# Side-chain replacements in a minibinder against a PAS domain-containing protein

The target was a PAS domain-containing protein from Desulfuromonadales, possibly a single domain of it: MAAERNAPCPCGSGLKYKKCCLNNGVTATKKLLGITPAELVGNRVEAFRRNDFGFIYDTYHPESNFRLQFPSRSDYIKYGQATLDKDYRINSCDILQHRQLNETRAQVLFFLSVHYQRQDLEYFELSEFHLHQGQWYYLESHRLERAEFSGSVEEITYEKMEQSGICF

The starting binder had 76 residues: GSELLDFGDGFPEITVEQIEDVMDDDETNEFLRRAIEANRAKLERYLKKPNSNPDKIRKIERKIDRLERILEEREQ

Predicted structure:
Amino acid sequence: MAAERNAPCPCGSGLKYKKCCLNNGVTATKKLLGITPAELVGNRVEAFRRNDFGFIYDTYHPESNFRLQFPSRSDYIKYGQATLDKDYRINSCDILQHRQLNETRAQVLFFLSVHYQRQDLEYFELSEFHLHQGQWYYLESHRLERAEFSGSVEEITYEKMEQSGICF
Amino acid sequence: GSELLDFGDGFPEITVEQIEDVMDDDETNEFLRRAIEANRAKLERYLKKPNSNPDKIRKIERKIDRLERILEEREQ
């Protein structure tokens, strides 16, 4: 069945088709590859909300800089429980666009609002995911604070994120 | 500052003070060494990209210098 523009995207991101695969091209359904990158963003947001730091750790790519800094899963879980449990909450995550660059590389562009240490922080992220052994993993991202972008949220582009965002 | 260590994807920025609150001195020093290594890897990826912004490269270089300075001071 062809997805209608306003129907939920068949990739399972939760976005309308016009803001998801229609905008950046539809490849194949992601069910055969497991959780899609857009679903993974949503699942990681929910993991942060429930303090499931094991899930956060497990969905980072083994070659990510994160895994270099936290080579021990138990150390990361200890850190997350000690520092994030009290003062960190994701207010919202708006997936703006996503694209598949090739068979093993995909990107998701999204806007986060978080509450951290009694302050609301807002920023854009362009996150890159690599397919590894049949599963998508979060590898790296570019982040740009909302205040550093003068346009509306919907006006953000991949190019602006690559040029102005800070890579993590 | 709050931008010392970032992991993206909704993870808040980490400061050395936050690490010191949960790790002992040896663990903190080891974490700083790994953070330096991670930032050097990030710098290397930026240098390989065509037309990389020099200001971003400079920011990464300054972060590496600051982390190295902090680690040196801690190990005195």

The binder laid an N-terminal loop across an aromatic surface formed by target Phe48, Phe66, Tyr76 and Tyr88, making salt bridges with target Arg44 and Arg143. Its first helix rested on target Tyr79, and its second ran past target Gln69, Phe70 and Cys167. All structures and binding effects described here were computed, not measured.

Each mutant was built on and compared with the baseline, the best design up to that point.

## G8W/Y46V

G8W/Y46V left predicted affinity essentially unchanged, and the baseline stayed. Binder Trp8 reached from the loop to target Phe48, while Val46 in helix 2 lost the tyrosine's contact with target Cys167. The binder shifted and lost its salt bridge to target Arg44, so gains and losses may have cancelled.

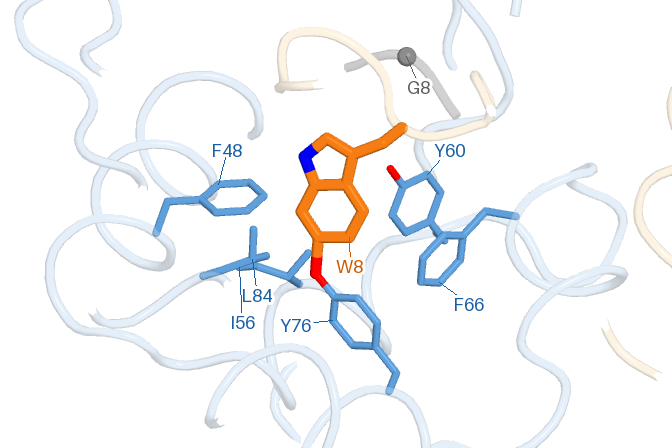
G8W near target Phe48 and Tyr76, with the old binder overlaid on the new pose (old side chain gray, new orange, target residues blue). In every panel, a dashed line is a polar contact in that particular model; only those that persist from model to model count as bonds in the text.

## M23F

Predicted affinity increased with M23F, which became the baseline. Binder Met23, in the loop after helix 1, had only grazed target Phe70. Phenylalanine packed against target Asp75, Lys78 and Tyr79, probably because a broad, rigid ring covered this patch better than a flexible chain.

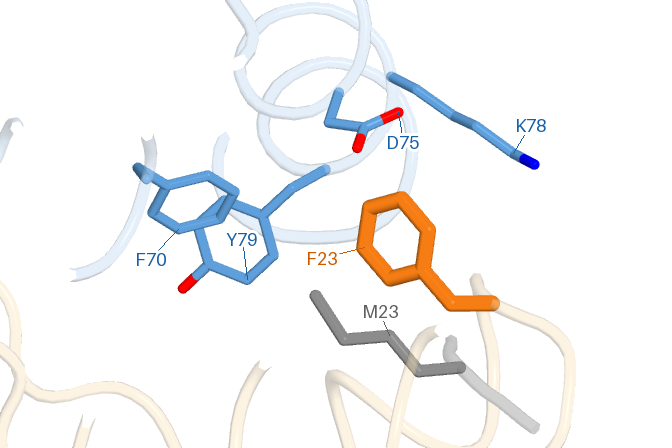
M23F with target Phe70, Asp75, Lys78 and Tyr79.

## D6Q/F31I

D6Q/F31I was expected to reduce affinity sharply. Binder loop residue 6 exchanged a marginal contact with target Gln69 for packing on target Phe168. In helix 2, Ile31 still met target Phe70, though perhaps less fully than a ring. These modest changes did not explain so large an effect.

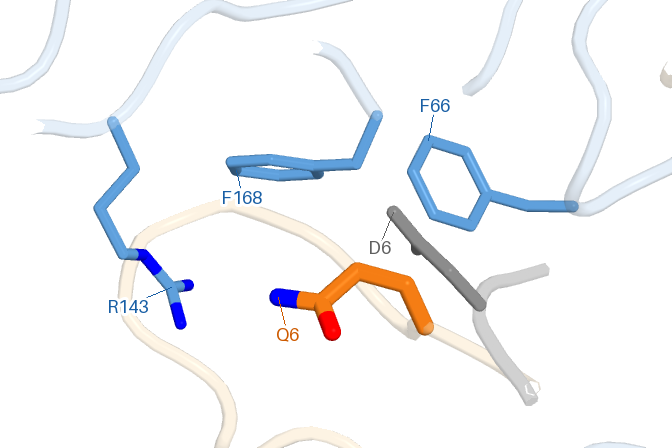
D6Q near target Arg143 and Phe168, with the old binder overlaid on the new pose.

## F7Y/F31D

Predicted affinity fell steeply with F7Y/F31D. Both binder phenylalanines had packed against target Phe70, and the mutant could not be placed reliably on the target. Burying a new hydroxyl or carboxylate there may have been costly, since both groups must shed water.

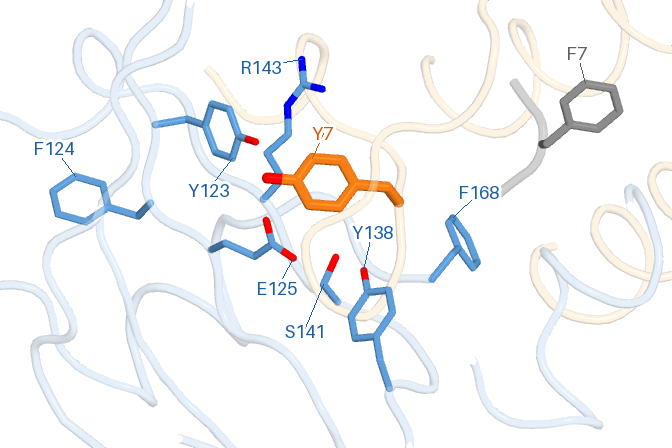
F7Y overlaid on the earlier pose, near target Glu125, Tyr138 and Arg143.

## F31T/K42M

F31T/K42M, both in helix 2, decreased predicted affinity. The small, polar Thr31 lost target Phe70, while binder residue 42 moved from target Phe168 to Cys167. Lost aromatic packing was a plausible cause, though the replacements were not separated.

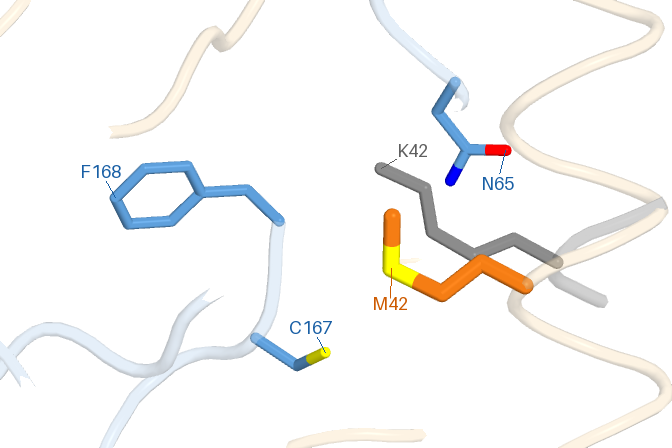
K42M with target Asn65, Cys167 and Phe168.

## R34M/R45Y

R34M/R45Y was also expected to reduce affinity. In helix 2, binder Arg34 had hydrogen-bonded to the backbone of target Gln69. Methionine kept some packing but could not donate that bond. Binder Arg45 had lightly touched target Glu140 and Phe168, whereas tyrosine found no stable partner.

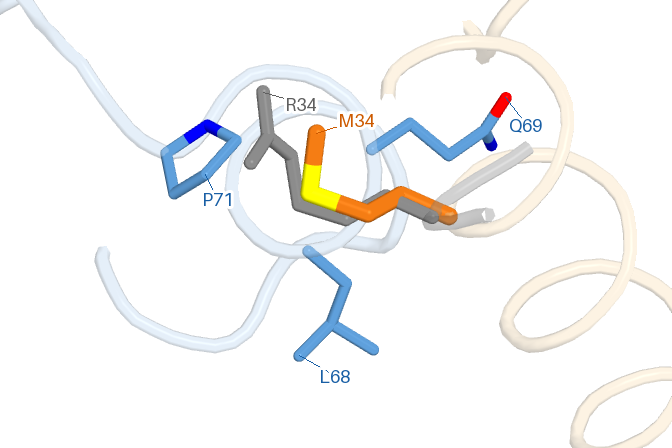
R34M with target Leu68, Gln69 and Pro71.

## E13Y/F23L

A large decrease in predicted affinity followed E13Y/F23L. Binder loop residue 13, previously peripheral, gained hydrogen bonds to target Tyr116 and Glu145. Binder Leu23, however, only brushed target Lys78, suggesting that the new bonds could not make up for the missing ring.

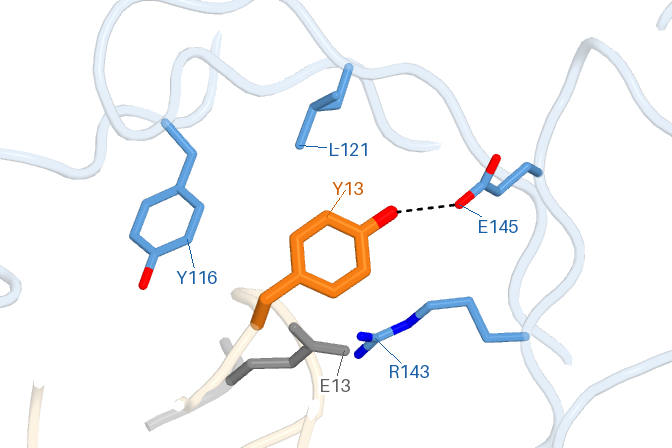
E13Y with target Tyr116, Arg143 and Glu145.

## F7Q/F11E

F7Q/F11E increased predicted affinity and was carried forward. Binder Phe11 had been only loosely engaged in the baseline, whereas Glu11 packed against target Phe48 and hydrogen-bonded to target Tyr60 and Tyr76. Tyrosine hydroxyls can accommodate a carboxylate even in aromatic surroundings. Binder residue 7 moved from target Gln69 and Phe70 to Arg143 and Phe168, so either loop replacement could have helped.

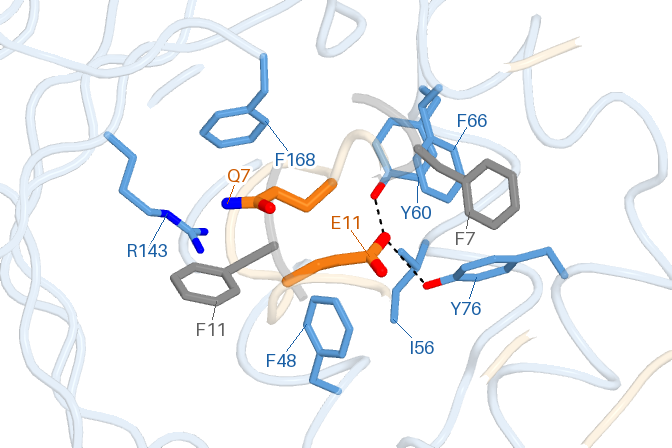
F7Q/F11E with target Phe48, Tyr60, Tyr76, Arg143 and Phe168.

## Q7F/R34Q

With Q7F/R34Q, predicted affinity decreased. The restored binder Phe7 left target Phe168 for Phe66 and Phe70. Binder Gln34, shorter than arginine, kept target Pro71 but lost the bond to the target's Gln69 backbone, as methionine had.

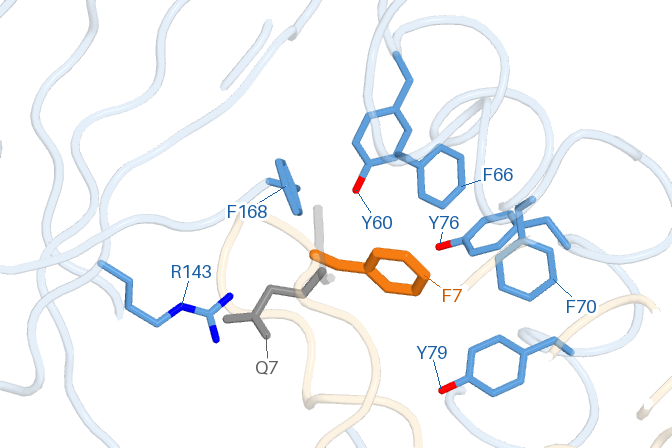
Q7F with target Phe66, Phe70 and Arg143.

## G8F/F31Q

G8F/F31Q lowered predicted affinity. Where glycine had made only glancing contacts, binder Phe8 packed against target Phe66, Gln69, Phe70 and Phe168. Binder Gln31 kept target Phe70 but lost Gln69, and hydrogen bonds to target Arg143 and Gln69 disappeared elsewhere. The extra packing apparently did not cover these losses.

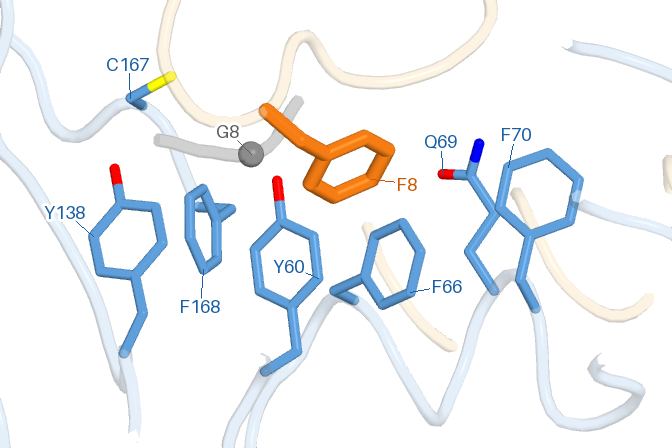
G8F with target Phe66, Gln69, Phe70 and Phe168.

## P12W/Q18L

P12W/Q18L made little difference to predicted affinity and was not kept. Binder Pro12 had rested on target Leu84, Tyr88 and Tyr116, but tryptophan scarcely reached the target. In helix 1, Leu18 kept target Thr83 and lost the hydrogen bond to Tyr116. The binder adopted a different pose, obscuring the individual effects.

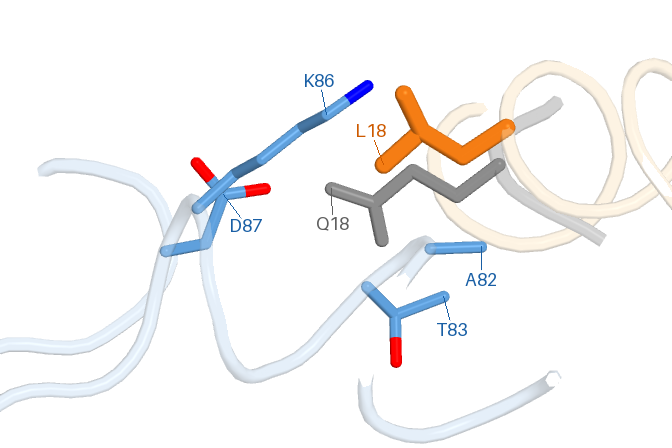
Q18L near target Ala82 and Thr83, with the old binder overlaid on the new pose.

## E11F/K42L

E11F/K42L was expected to enhance affinity greatly and became the baseline. Binder Phe11 gave up the glutamate's hydrogen bonds and settled among target Arg44, Phe48, Ile56 and Ile90, a largely nonpolar pocket. In helix 2, Leu42 packed against target Cys167, which lysine had only skimmed.

Binder Gln7 now bonded to target Tyr60 and Tyr76, and binder Asp6 paired with target Arg143. Phenylalanine 11 thus sat differently than it had alongside Phe7, which may explain why both its removal and its return accompanied gains. The share due to Leu42 was not isolated.

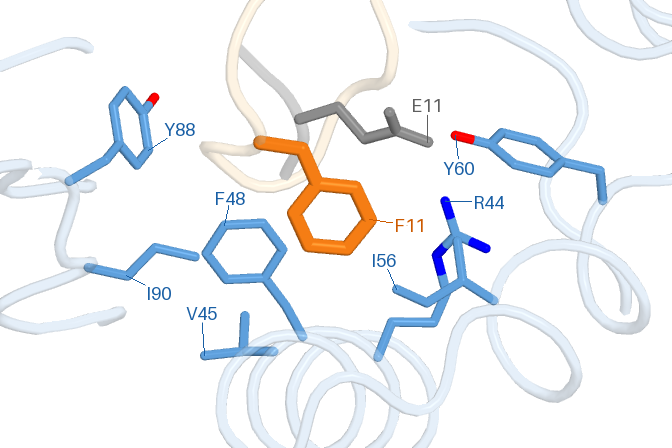
E11F with target Arg44, Phe48, Ile56 and Ile90.

## D9N/R34E

Predicted affinity dropped with D9N/R34E. Binder Asn9 removed a repulsion between the loop and target Glu125, but traded the salt bridge with target Arg44 for neutral hydrogen bonds. Binder Glu34 retained only target Pro71, once more losing the backbone bond to Gln69.

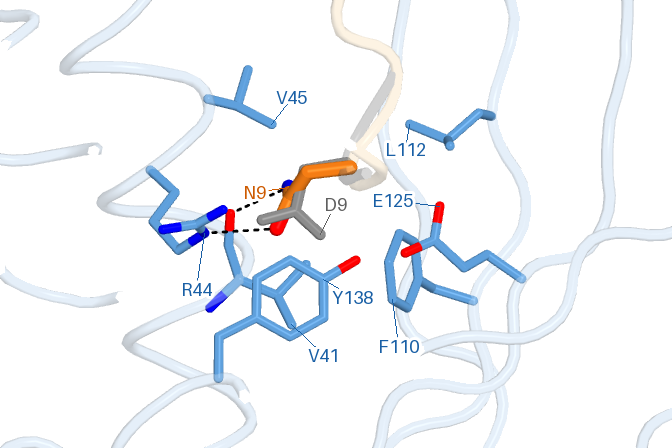
D9N with target Val41, Arg44, Glu125 and Tyr138.

## G8M

G8M alone decreased predicted affinity substantially. Binder Gly8 had lain near target Glu125, Tyr138 and Phe168. Methionine instead met target Gln69, while binder Leu5 lost its packing on target Phe66, Gln69 and Phe70. A side chain here probably disturbed this loop arrangement, although the starting design had tolerated tryptophan with a shift in pose.

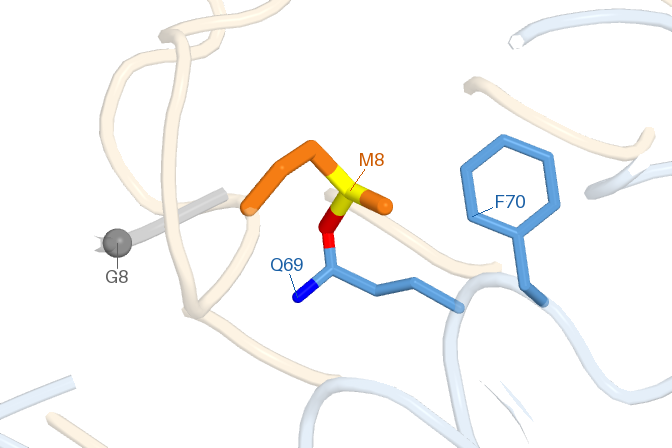
G8M near target Gln69 and Phe70, with the old binder overlaid on the new pose.

## L5Y/P12A

L5Y/P12A was expected to reduce affinity markedly. Binder Tyr5 held none of leucine's contacts with target Phe66, Gln69 and Phe70, and binder Ala12 kept target Tyr88 but lost Phe48. Added bulk at one position or lost rigidity at the other may have unseated the loop.

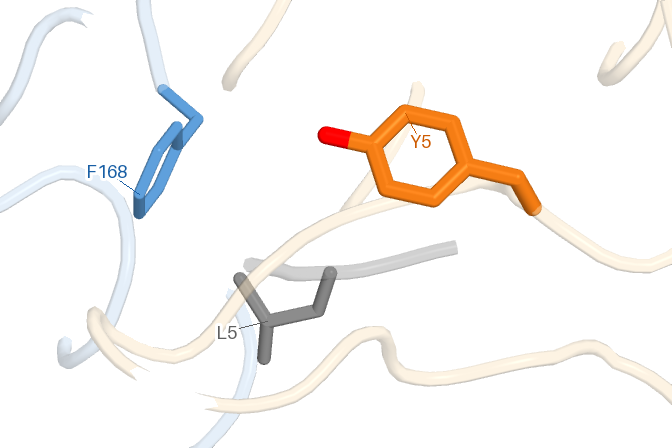
L5Y near target Phe168, with the old binder overlaid on the new pose.

## D6Y

D6Y caused a large fall in predicted affinity. Tyrosine kept target Phe168 and added Phe66, but forfeited the salt bridge to target Arg143. Binder Leu5 also lost target Phe66 and Phe70, so both charge and loop packing probably mattered.

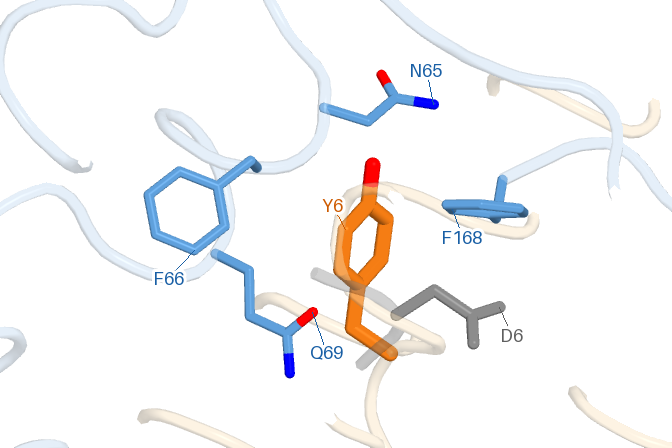
D6Y near target Phe66 and Phe168, with the old binder overlaid on the new pose.

## I14L

Predicted affinity decreased sharply with I14L. Binder loop residue 14 kept target Phe70 and Tyr79 but lost Phe66, and binder Phe11 and Pro12 lost some packing too. Because leucine and isoleucine differ only in branching, shape seemed to matter beyond hydrophobicity.

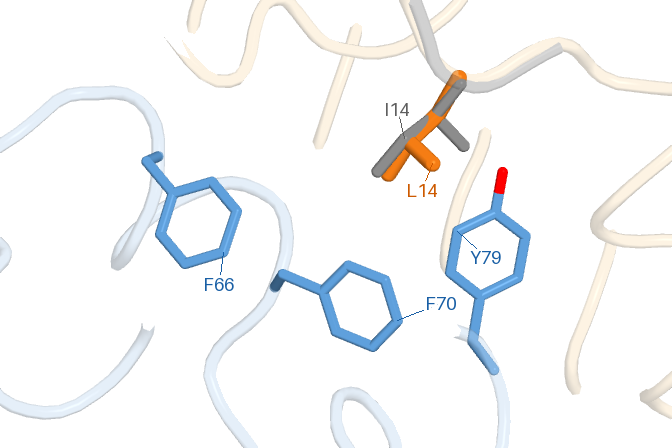
I14L with target Phe66, Phe70 and Tyr79.

## I14H

I14H was likewise expected to reduce affinity greatly. Histidine made no lasting contact, the pose shifted, and binder Leu5 left its patch. A flat, polar ring was presumably a poor substitute for isoleucine among target Phe66, Phe70 and Tyr79.

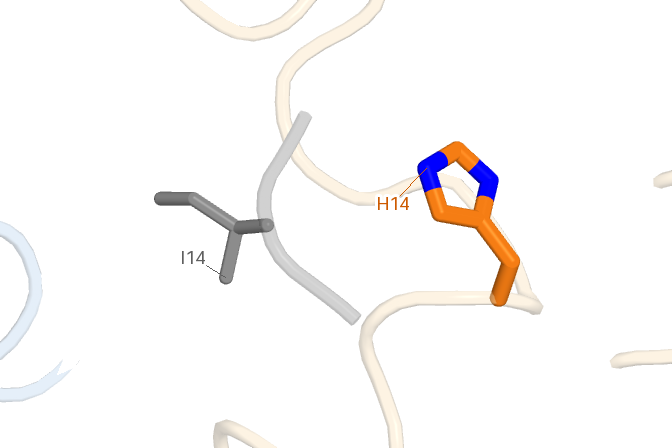
I14H with the old binder overlaid on the new pose and no target residue close enough to draw.

## The final design

The best design carried F7Q/M23F/K42L, with position 11 back to phenylalanine, and its predicted affinity was far above that of the start: GSELLDQGDGFPEITVEQIEDVFDDDETNEFLRRAIEANRALLERYLKKPNSNPDKIRKIERKIDRLERILEEREQ

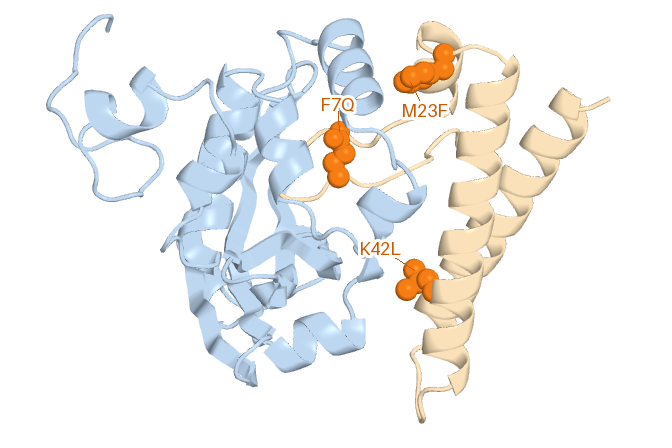
The final complex, with the target pale blue, the binder pale orange and side chains that differ from the start as orange spheres.

## What this target wants from a binder

The predictions favored a closely fitted binder loop, with Leu5 and Ile14 against target Phe66 and Phe70, and Phe11 and Pro12 against target Phe48. Polar contacts accompanied this packing: binder Asp6 and Asp9 paired with target Arg143 and Arg44, and binder Gln7 bonded to target Tyr76.

Beyond that loop, they favored an aromatic ring at binder position 23, beside target Tyr79. Evidence from paired replacements also supported binder Phe31 on target Phe70, binder Arg34 reaching the target's Gln69 backbone, and binder Leu42 on target Cys167.

The clearest changes to avoid were methionine in place of binder Gly8, tyrosine in place of Asp6, and even a conservative reshaping of Ile14. New contacts often failed to raise predicted affinity when established ones were lost alongside them.